Student: A tyrosine sits among acidic and hydrophobic side chains on the helices of this site, part of a bacterial four helix bundle protein.

The target is: MKIQSHRDLNVWQESMDLVEKVYLIVKNFPKEELYGLTSQIKRSAISVPSNIAEGAGRKSNLEWMRFLYISLGSLSELETQLELGVRLKFMDDEVILFEQIKYIRNMLSRLIESLNRKND

The starting nanobody is: EVQLVESGGGLVQPGGSLTLSCAASGSTSGIHMTAWYRQAPGKKRELVAGIFKFAQTTYADSVKGRFTISRDNAKNSVYLQMNSLRAEDTAVYYCAVFLPGAHTPNHWGQGTLVTVSS

A model of the two together, with the target as the first chain:
């Protein structure tokens, strides 16, 4: 009842916004990274909202949480890859971007905690 | 189009307080984040505080515990409460907004000067 579709989830909406930001940022990466770091960053970024949506379509809260943990993993992978982008000087240190990643992580954690309590 | 008007800057003694206001007008329903930045003479503009669409806040380490960002959606306004002010807080403070998908601010206010001096 509270959740009729993944589109109702604030964390999904924030994760979709993150993907848009990432796509704009990586446009300036060196062309030789097109199938390297650029490709990996895009894949990790898309995985975050994709797994949130996948989990929301599942029948059980336990299955939903499993996909939310996959999203957390993908978010950590993305964060690492973006930090590599900064260290390799392919991008500037985008404070707001990394704060949004932290924000999404917090929302995922709170959602998992909420589902875990209800799953009892 | 979003237009931003800052107010509340001024001269204050160390240890004092000020409240900055940022009034937004125009197409404000799409704002993803509103933030306060500041720029001291000879320094780069830096993030001070931000408030996301869904109300989570972030603060620069140098202002944590002293500054509080808040929002009044009915007035389309964002506030920065600045307490325990120090000389190093002297700067022009800018309100900025991010639209969805933006990694840099889309709109800036004109700025309001805060001077912390004896």
């Amino acid at each position: 009842m509270k959740i009729q579709s993944h589109r109702d989830l604030n964390v999904w909406q924030e994760s979709m916004d993150l993907v848009e930001k990432v796509y704009l940022i990586v446009k300036n990466f060196p062309k030789e990274e097109l199938y390297g770091l650029t490709s990996q960053i895009k894949r990790s970024a898309i995985s975050v909202p994709s797994n949130i949506a996948e989990g929301a379509g599942r029948k059980s809260n336990l299955e939903w949480m499993r996909f939310l943990y996959i999203s957390l993993g993908s978010l950590s992978e993305l964060e690492t890859q973006l930090e590599l982008g900064v260290r390799l000087k392919f991008m500037d240190d985008e404070v707001i971007l990394f704060e949004q990643i932290k924000y999404i992580r917090n929302m995922l954690s709170r959602l998992i905690e909420s589902l875990n309590r209800k799953n009892d | 189009e979003v237009q931003l008007v800052e107010s509340g800057g001024g001269l204050v003694q160390p240890g004092g307080s000020l409240t900055l206001s940022c009034a937004a007008s125009g197409s404000t329903s799409g704002i993803h984040m509103t933030a306060w930045y500041r720029q001291a003479p000879g320094k780069k503009r830096e993030l001070v505080a931000g408030i996301f669409k869904f109300a989570q806040t972030t603060y620069a380490d140098s202002v944590k515990g002293r500054f509080t960002i808040s929002r009044d959606n009915a007035k389309n306004s964002v506030y920065l409460q600045m307490n325990s002010l120090r000389a190093e807080d002297t700067a022009v403070y800018y309100c900025a907004v991010f639209l969805p998908g933006a990694h840099t601010p889309n709109h800036w206010g004109q700025g309001t000067l805060v001077t912390v001096s004896s």

Tutor: The structures and binding effects are all computed, not measured, so they may be mistaken. Each mutant is built on and compared with the best design so far, the reference.

Student: Is A102E with H103D predicted to strengthen or weaken binding?

Tutor: To weaken it greatly. In the binder's CDR3, Ala102 grazes target Lys21, while His103 rests against target Lys21, Ile25 and Glu94 and hydrogen-bonds to that glutamate. The doubly acidic mutant has no reliable bound structure, so the start remains the reference.

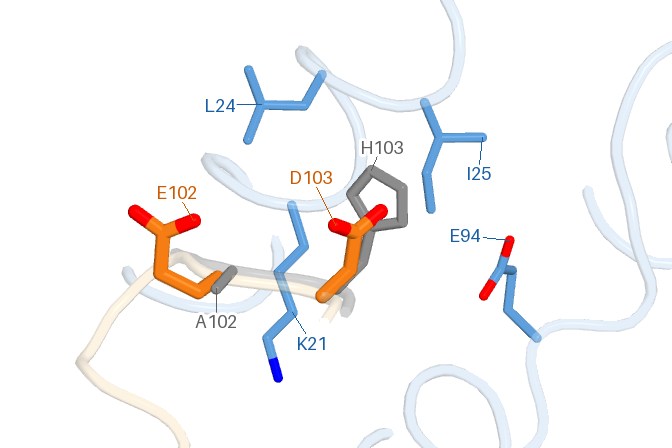
A102E and H103D, with old side chains gray, new ones orange, and target Lys21, Leu24, Ile25 and Glu94 blue. These views use one predicted model apiece and draw its polar contacts as dashes; the text counts only contacts that most of the models share.

Student: True or false: H103D alone would cost some binding.

Tutor: True, the predicted loss is large, and we discard it. Again the binder cannot be placed with confidence. Aspartate probably covers the nonpolar surface poorly and repels target Glu94.

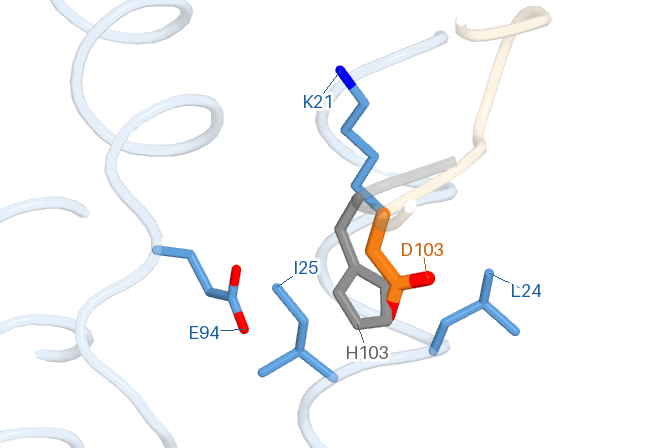
H103D beside target Lys21, Leu24, Ile25 and Glu94.

Student: What's the binding outcome of H103I?

Tutor: A predicted improvement, making it the reference. Isoleucine gives up the hydrogen bond but keeps histidine's neighbours and adds target Leu24, suggesting that this patch rewards hydrophobic coverage. Elsewhere, binder Phe52 reaches target Glu99, while binder His32 and Leu47 lose packing against target Glu14 and Ile96, respectively.

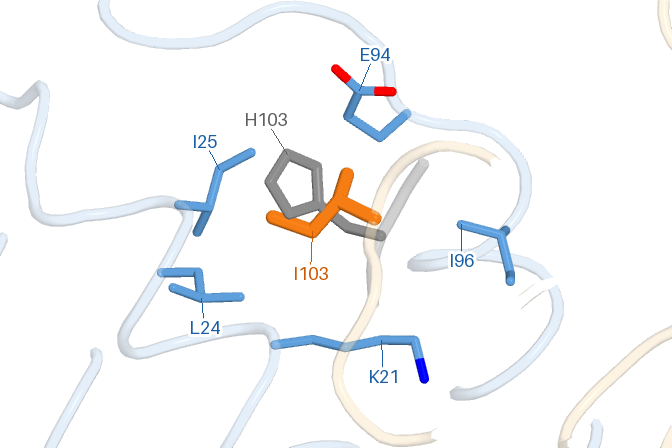
H103I among target Lys21, Leu24, Ile25 and Glu94.

Student: Does binding get worse or better with F52P, G101Y and I103A?

Tutor: Far worse, by prediction, so none is kept. Binder Phe52 had lain across target Ile96, Glu99, Gln100 and Tyr103, and binder Gly101 had a backbone hydrogen bond to target Asp17. No dependable pose emerges now. Shrinking binder Phe52 and Ile103 may remove too much surface, but the three effects are inseparable.

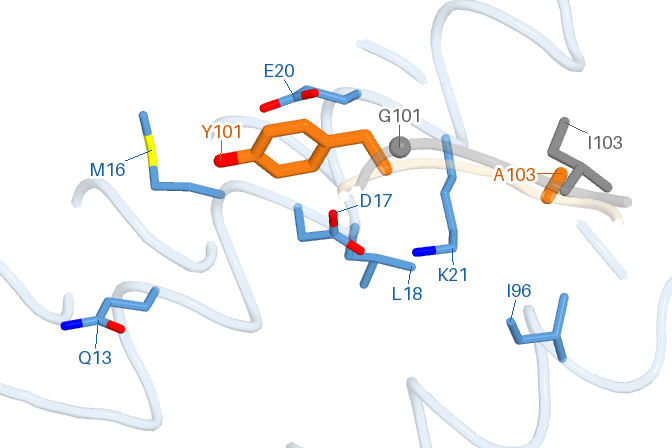
G101Y and I103A laid onto the reference pose, near target Asp17, Glu20 and Lys21.

Student: Would Q56I count as an affinity-maturing change?

Tutor: No, it erodes predicted affinity, and the glutamine stays. Both side chains at this CDR2 position lean on target Tyr103, so the contacts leave the decline unexplained.

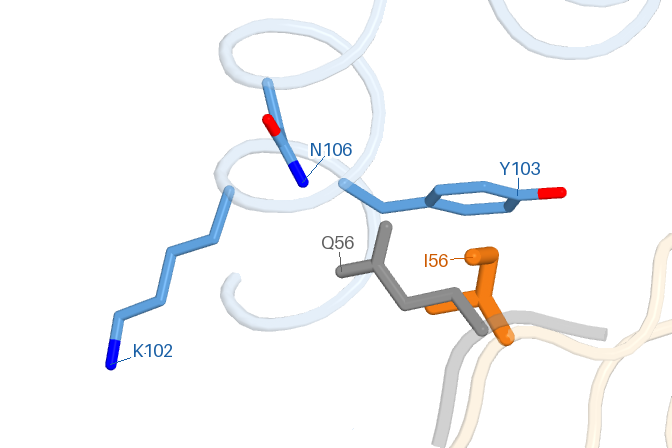
Q56I near target Lys102, Tyr103 and Asn106.

Student: Are M33L and T58F together predicted to strengthen or weaken binding?

Tutor: To strengthen it greatly, and both enter the reference. In CDR1, Leu33 meets target Ile96 as methionine did. In CDR2, Phe58 stays against target Glu99 without threonine's hydrogen bond, perhaps covering more of the glutamate's carbon stem. Binder Gln56 gains a hydrogen bond to target Asn106, and binder Ile103 leaves target Glu94. Neither mutation can take sole credit.

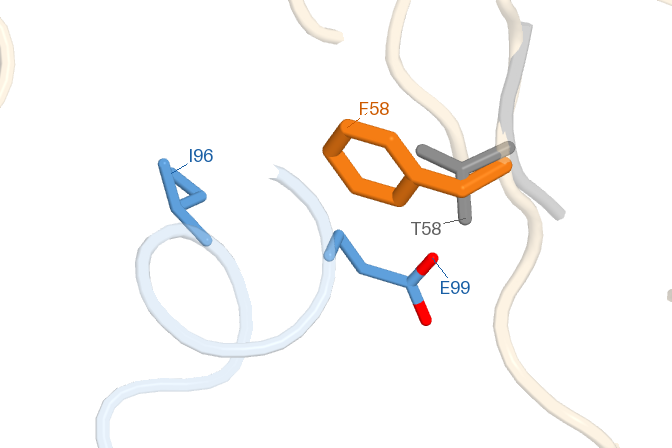
T58F beside target Ile96 and Glu99.

Student: True or false: F58L with F98M would cost some binding.

Tutor: True, predicted binding falls, and the reference holds. Binder Leu58 still touches target Glu99, and Met98 in CDR3 still touches target Ile96. The hydrogen bond to target Asn106 goes, although binder His32 gains one to target Lys21 and binder Ile103 contacts target Leu24. Losing either ring might matter, but the cause is unclear.

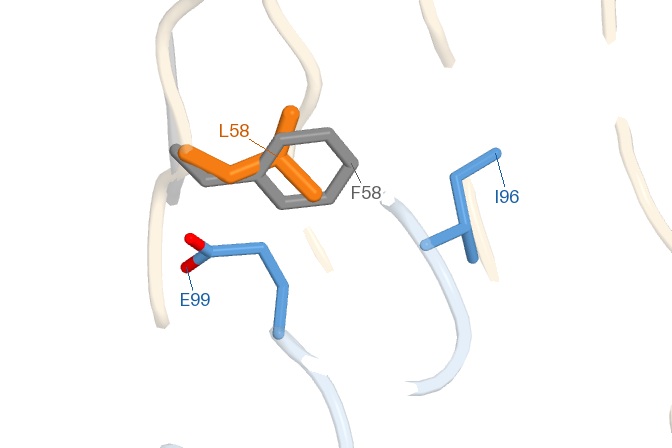
F58L beside target Ile96 and Glu99.

Student: What does G101Y do to binding on its own?

Tutor: A reduction is predicted, so glycine stays. Tyrosine preserves CDR3's backbone hydrogen bond to target Asp17 and adds packing against target Asp17 and Glu20, while binder Ile103 picks up target Leu24. Extra contact does not explain a loss; possibly the ring keeps water from those acids or strains the loop.

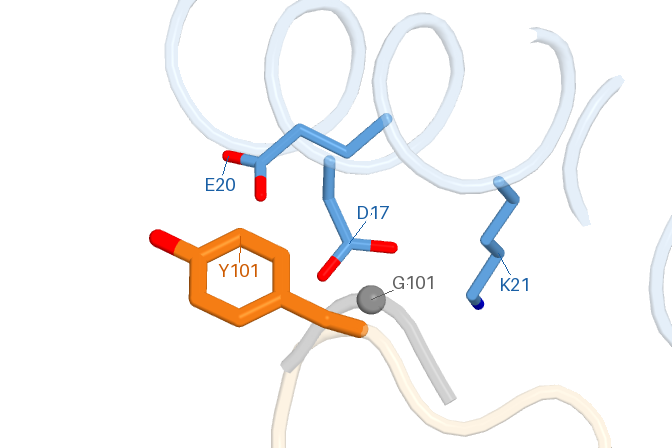
G101Y near target Asp17, Glu20 and Lys21.

Student: Can you tell me whether binding gets worse or better with H32N?

Tutor: Most likely neither; the prediction is about level, and the reference keeps histidine. Asparagine at this CDR1 position retains the hydrogen bond to target Glu14 but no longer lies against target Asp17, which suggests that packing is dispensable.

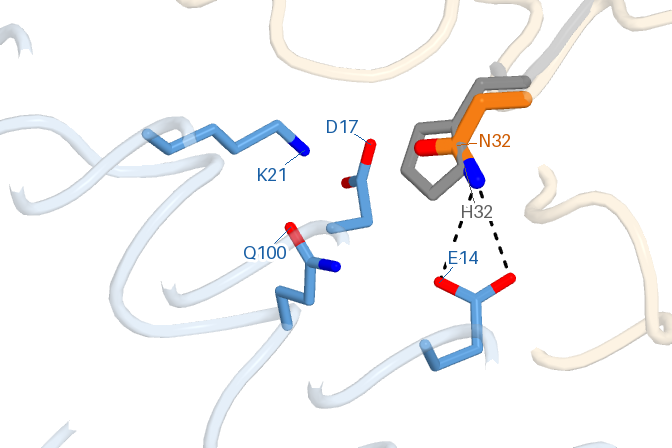
H32N among target Glu14, Asp17, Lys21 and Gln100.

Student: Would Q56G be considered affinity-maturing?

Tutor: Yes, predicted affinity rises, and this becomes the reference. Glutamine's packing against target Tyr103 and hydrogen bond to target Asn106 give way to a backbone hydrogen bond to that tyrosine, while binder Phe54 loses its packing there. Since isoleucine fares worse and glycine better, room for the backbone to approach may matter more than side-chain contact.

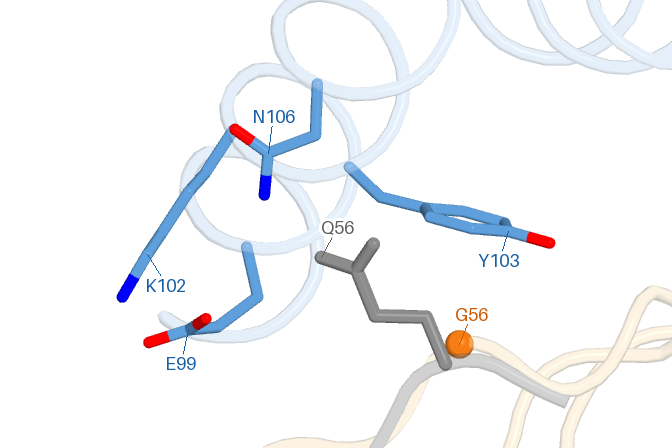
Q56G near target Glu99, Lys102, Tyr103 and Asn106.

Student: Is F58D expected to strengthen or weaken binding?

Tutor: To weaken it severely, so phenylalanine stays. The ring had rested on target Glu99, and with aspartate no trustworthy complex emerges. Lost packing and repulsion between two acids are plausible reasons.

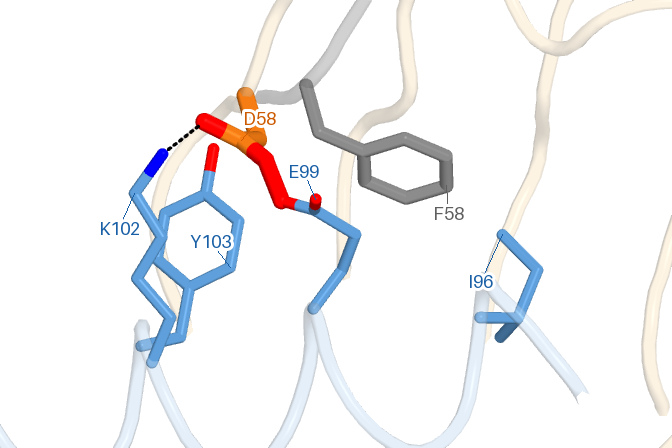
F58D near target Ile96, Glu99, Lys102 and Tyr103.

Student: True or false: combining H32Q, F52L and I103W would cost some binding.

Tutor: True, the computed loss is large, and all are dropped. Binder Gln32 touches target Asp17 but lacks histidine's hydrogen bonds to it and to target Glu14. Binder Leu52 keeps target Tyr103 while losing Glu99 and Gln100. Binder Trp103 adds target Glu94, and binder Phe58 adds target Ile96, apparently without making up the difference. No single mutation can be blamed.

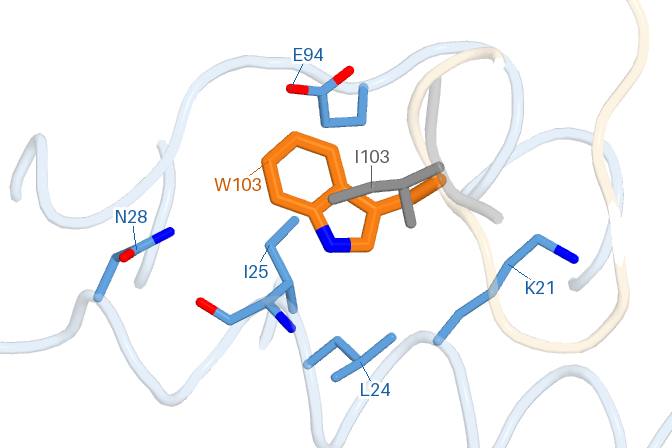
I103W among target Lys21, Leu24, Ile25 and Glu94.

Student: What's the binding outcome of H32Y with F54Y?

Tutor: A large predicted reduction, leaving the reference unchanged. Binder Tyr32 hydrogen-bonds to target Lys21 and Gln100 instead of Glu14 and Asp17. In CDR2, Phe54 had covered target Asn10, Gln13 and Glu14; tyrosine covers only the first and hydrogen-bonds to the second. Binder Gly56 also loses its bond to target Tyr103. The added bulk may displace the loops.

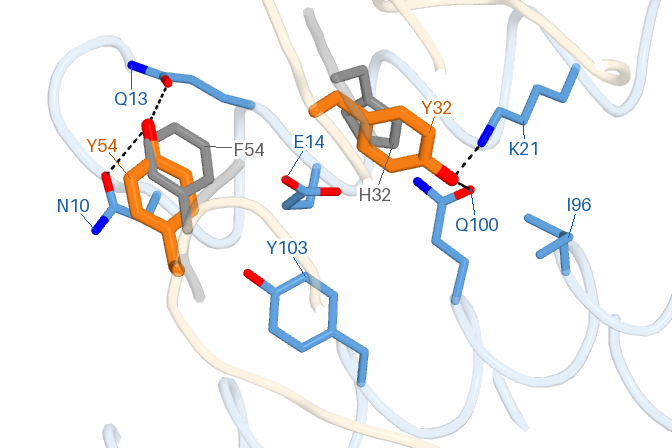
H32Y and F54Y among target Asn10, Gln13, Glu14, Lys21 and Gln100.

Student: Does binding get worse or better with A55G, F98L and A102S?

Tutor: Better, according to the prediction, and all three join the reference. Binder Leu98 takes over phenylalanine's contact with target Ile96. Gly55 in CDR2 and Ser102 in CDR3 only brush target Tyr103 and Lys21, respectively, as the alanines did. These unchanged partners reveal neither the reason nor which mutation helps.

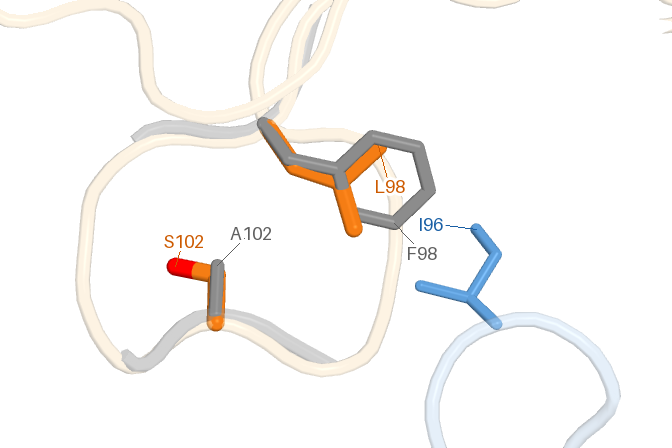
F98L and A102S with target Ile96.

Student: Would H32R, F52S and F58H together mature affinity?

Tutor: No, predicted affinity erodes sharply, so none carries forward. Binder Arg32 trades hydrogen bonds to target Glu14 and Lys21 for salt bridges to Asp17 and Glu20. Binder Ser52 hydrogen-bonds to target Glu14 but abandons the ring's packing, while binder His58 remains against target Glu99. The backbone bonds from binder Gly56 and Gly101 vanish, as does binder Leu98's contact with target Ile96. New salt bridges seem unable to repay such widespread losses.

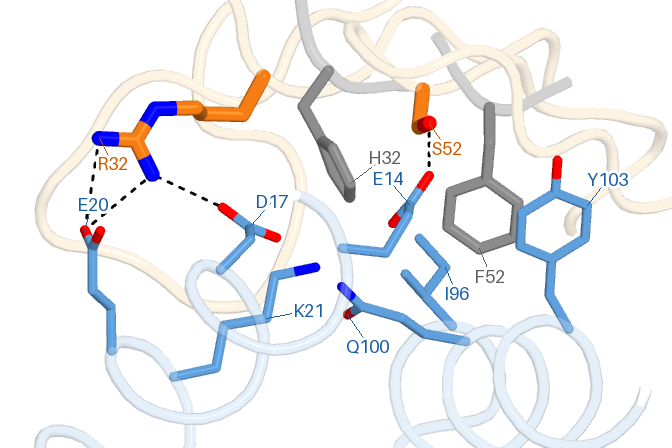
H32R and F52S among target Glu14, Asp17, Glu20, Gln100 and Tyr103.

Student: Is L33W with F52V predicted to strengthen or weaken binding?

Tutor: To weaken it greatly, and the reference stands. Binder Trp33 meets target Ile96 as leucine did, but binder Val52 holds only target Tyr103, losing Glu99 and Gln100. The missing phenyl ring is a plausible cause, though crowding by tryptophan could contribute.

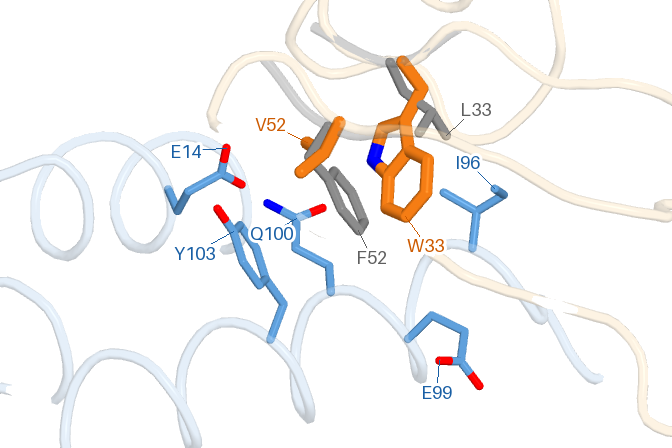
L33W and F52V near target Ile96, Glu99, Gln100 and Tyr103.

Student: Which design is best overall?

Tutor: The one carrying M33L, A55G, Q56G, T58F, F98L, A102S and H103I. It is predicted to bind far better than the start, with a confidently modelled interface.

Its sequence is: EVQLVESGGGLVQPGGSLTLSCAASGSTSGIHLTAWYRQAPGKKRELVAGIFKFGGTFYADSVKGRFTISRDNAKNSVYLQMNSLRAEDTAVYYCAVLLPGSITPNHWGQGTLVTVSS

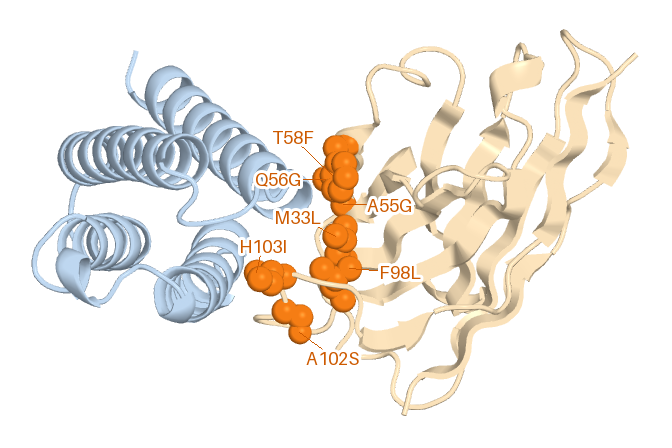
The whole final complex, with the target pale blue, the binder pale orange and side chains that differ from the start as orange spheres.

Student: So what does this target want from a binder?

Tutor: The predictions favor hydrophobic packing, even against charged residues. Binder Ile103 covers target Lys21, Leu24 and Ile25, and binder Leu33, Leu47 and Leu98 gather around target Ile96. Binder Phe58 lies on target Glu99, binder Phe54 on target Asn10, Gln13 and Glu14, and binder Phe52 across target Glu99, Gln100 and Tyr103. Every mutant replacing Phe52 fares far worse, although each carries other mutations too.

They also favor a modestly sized polar residue at binder position 32, histidine or asparagine, to hydrogen-bond to target Glu14, and glycines at binder positions 56 and 101, whose backbones bond to target Tyr103 and Asp17, respectively. They argue against aspartate at binder positions 58 and 103, which face target glutamates, against bulk replacing those glycines and, less certainly, against large residues at binder position 32.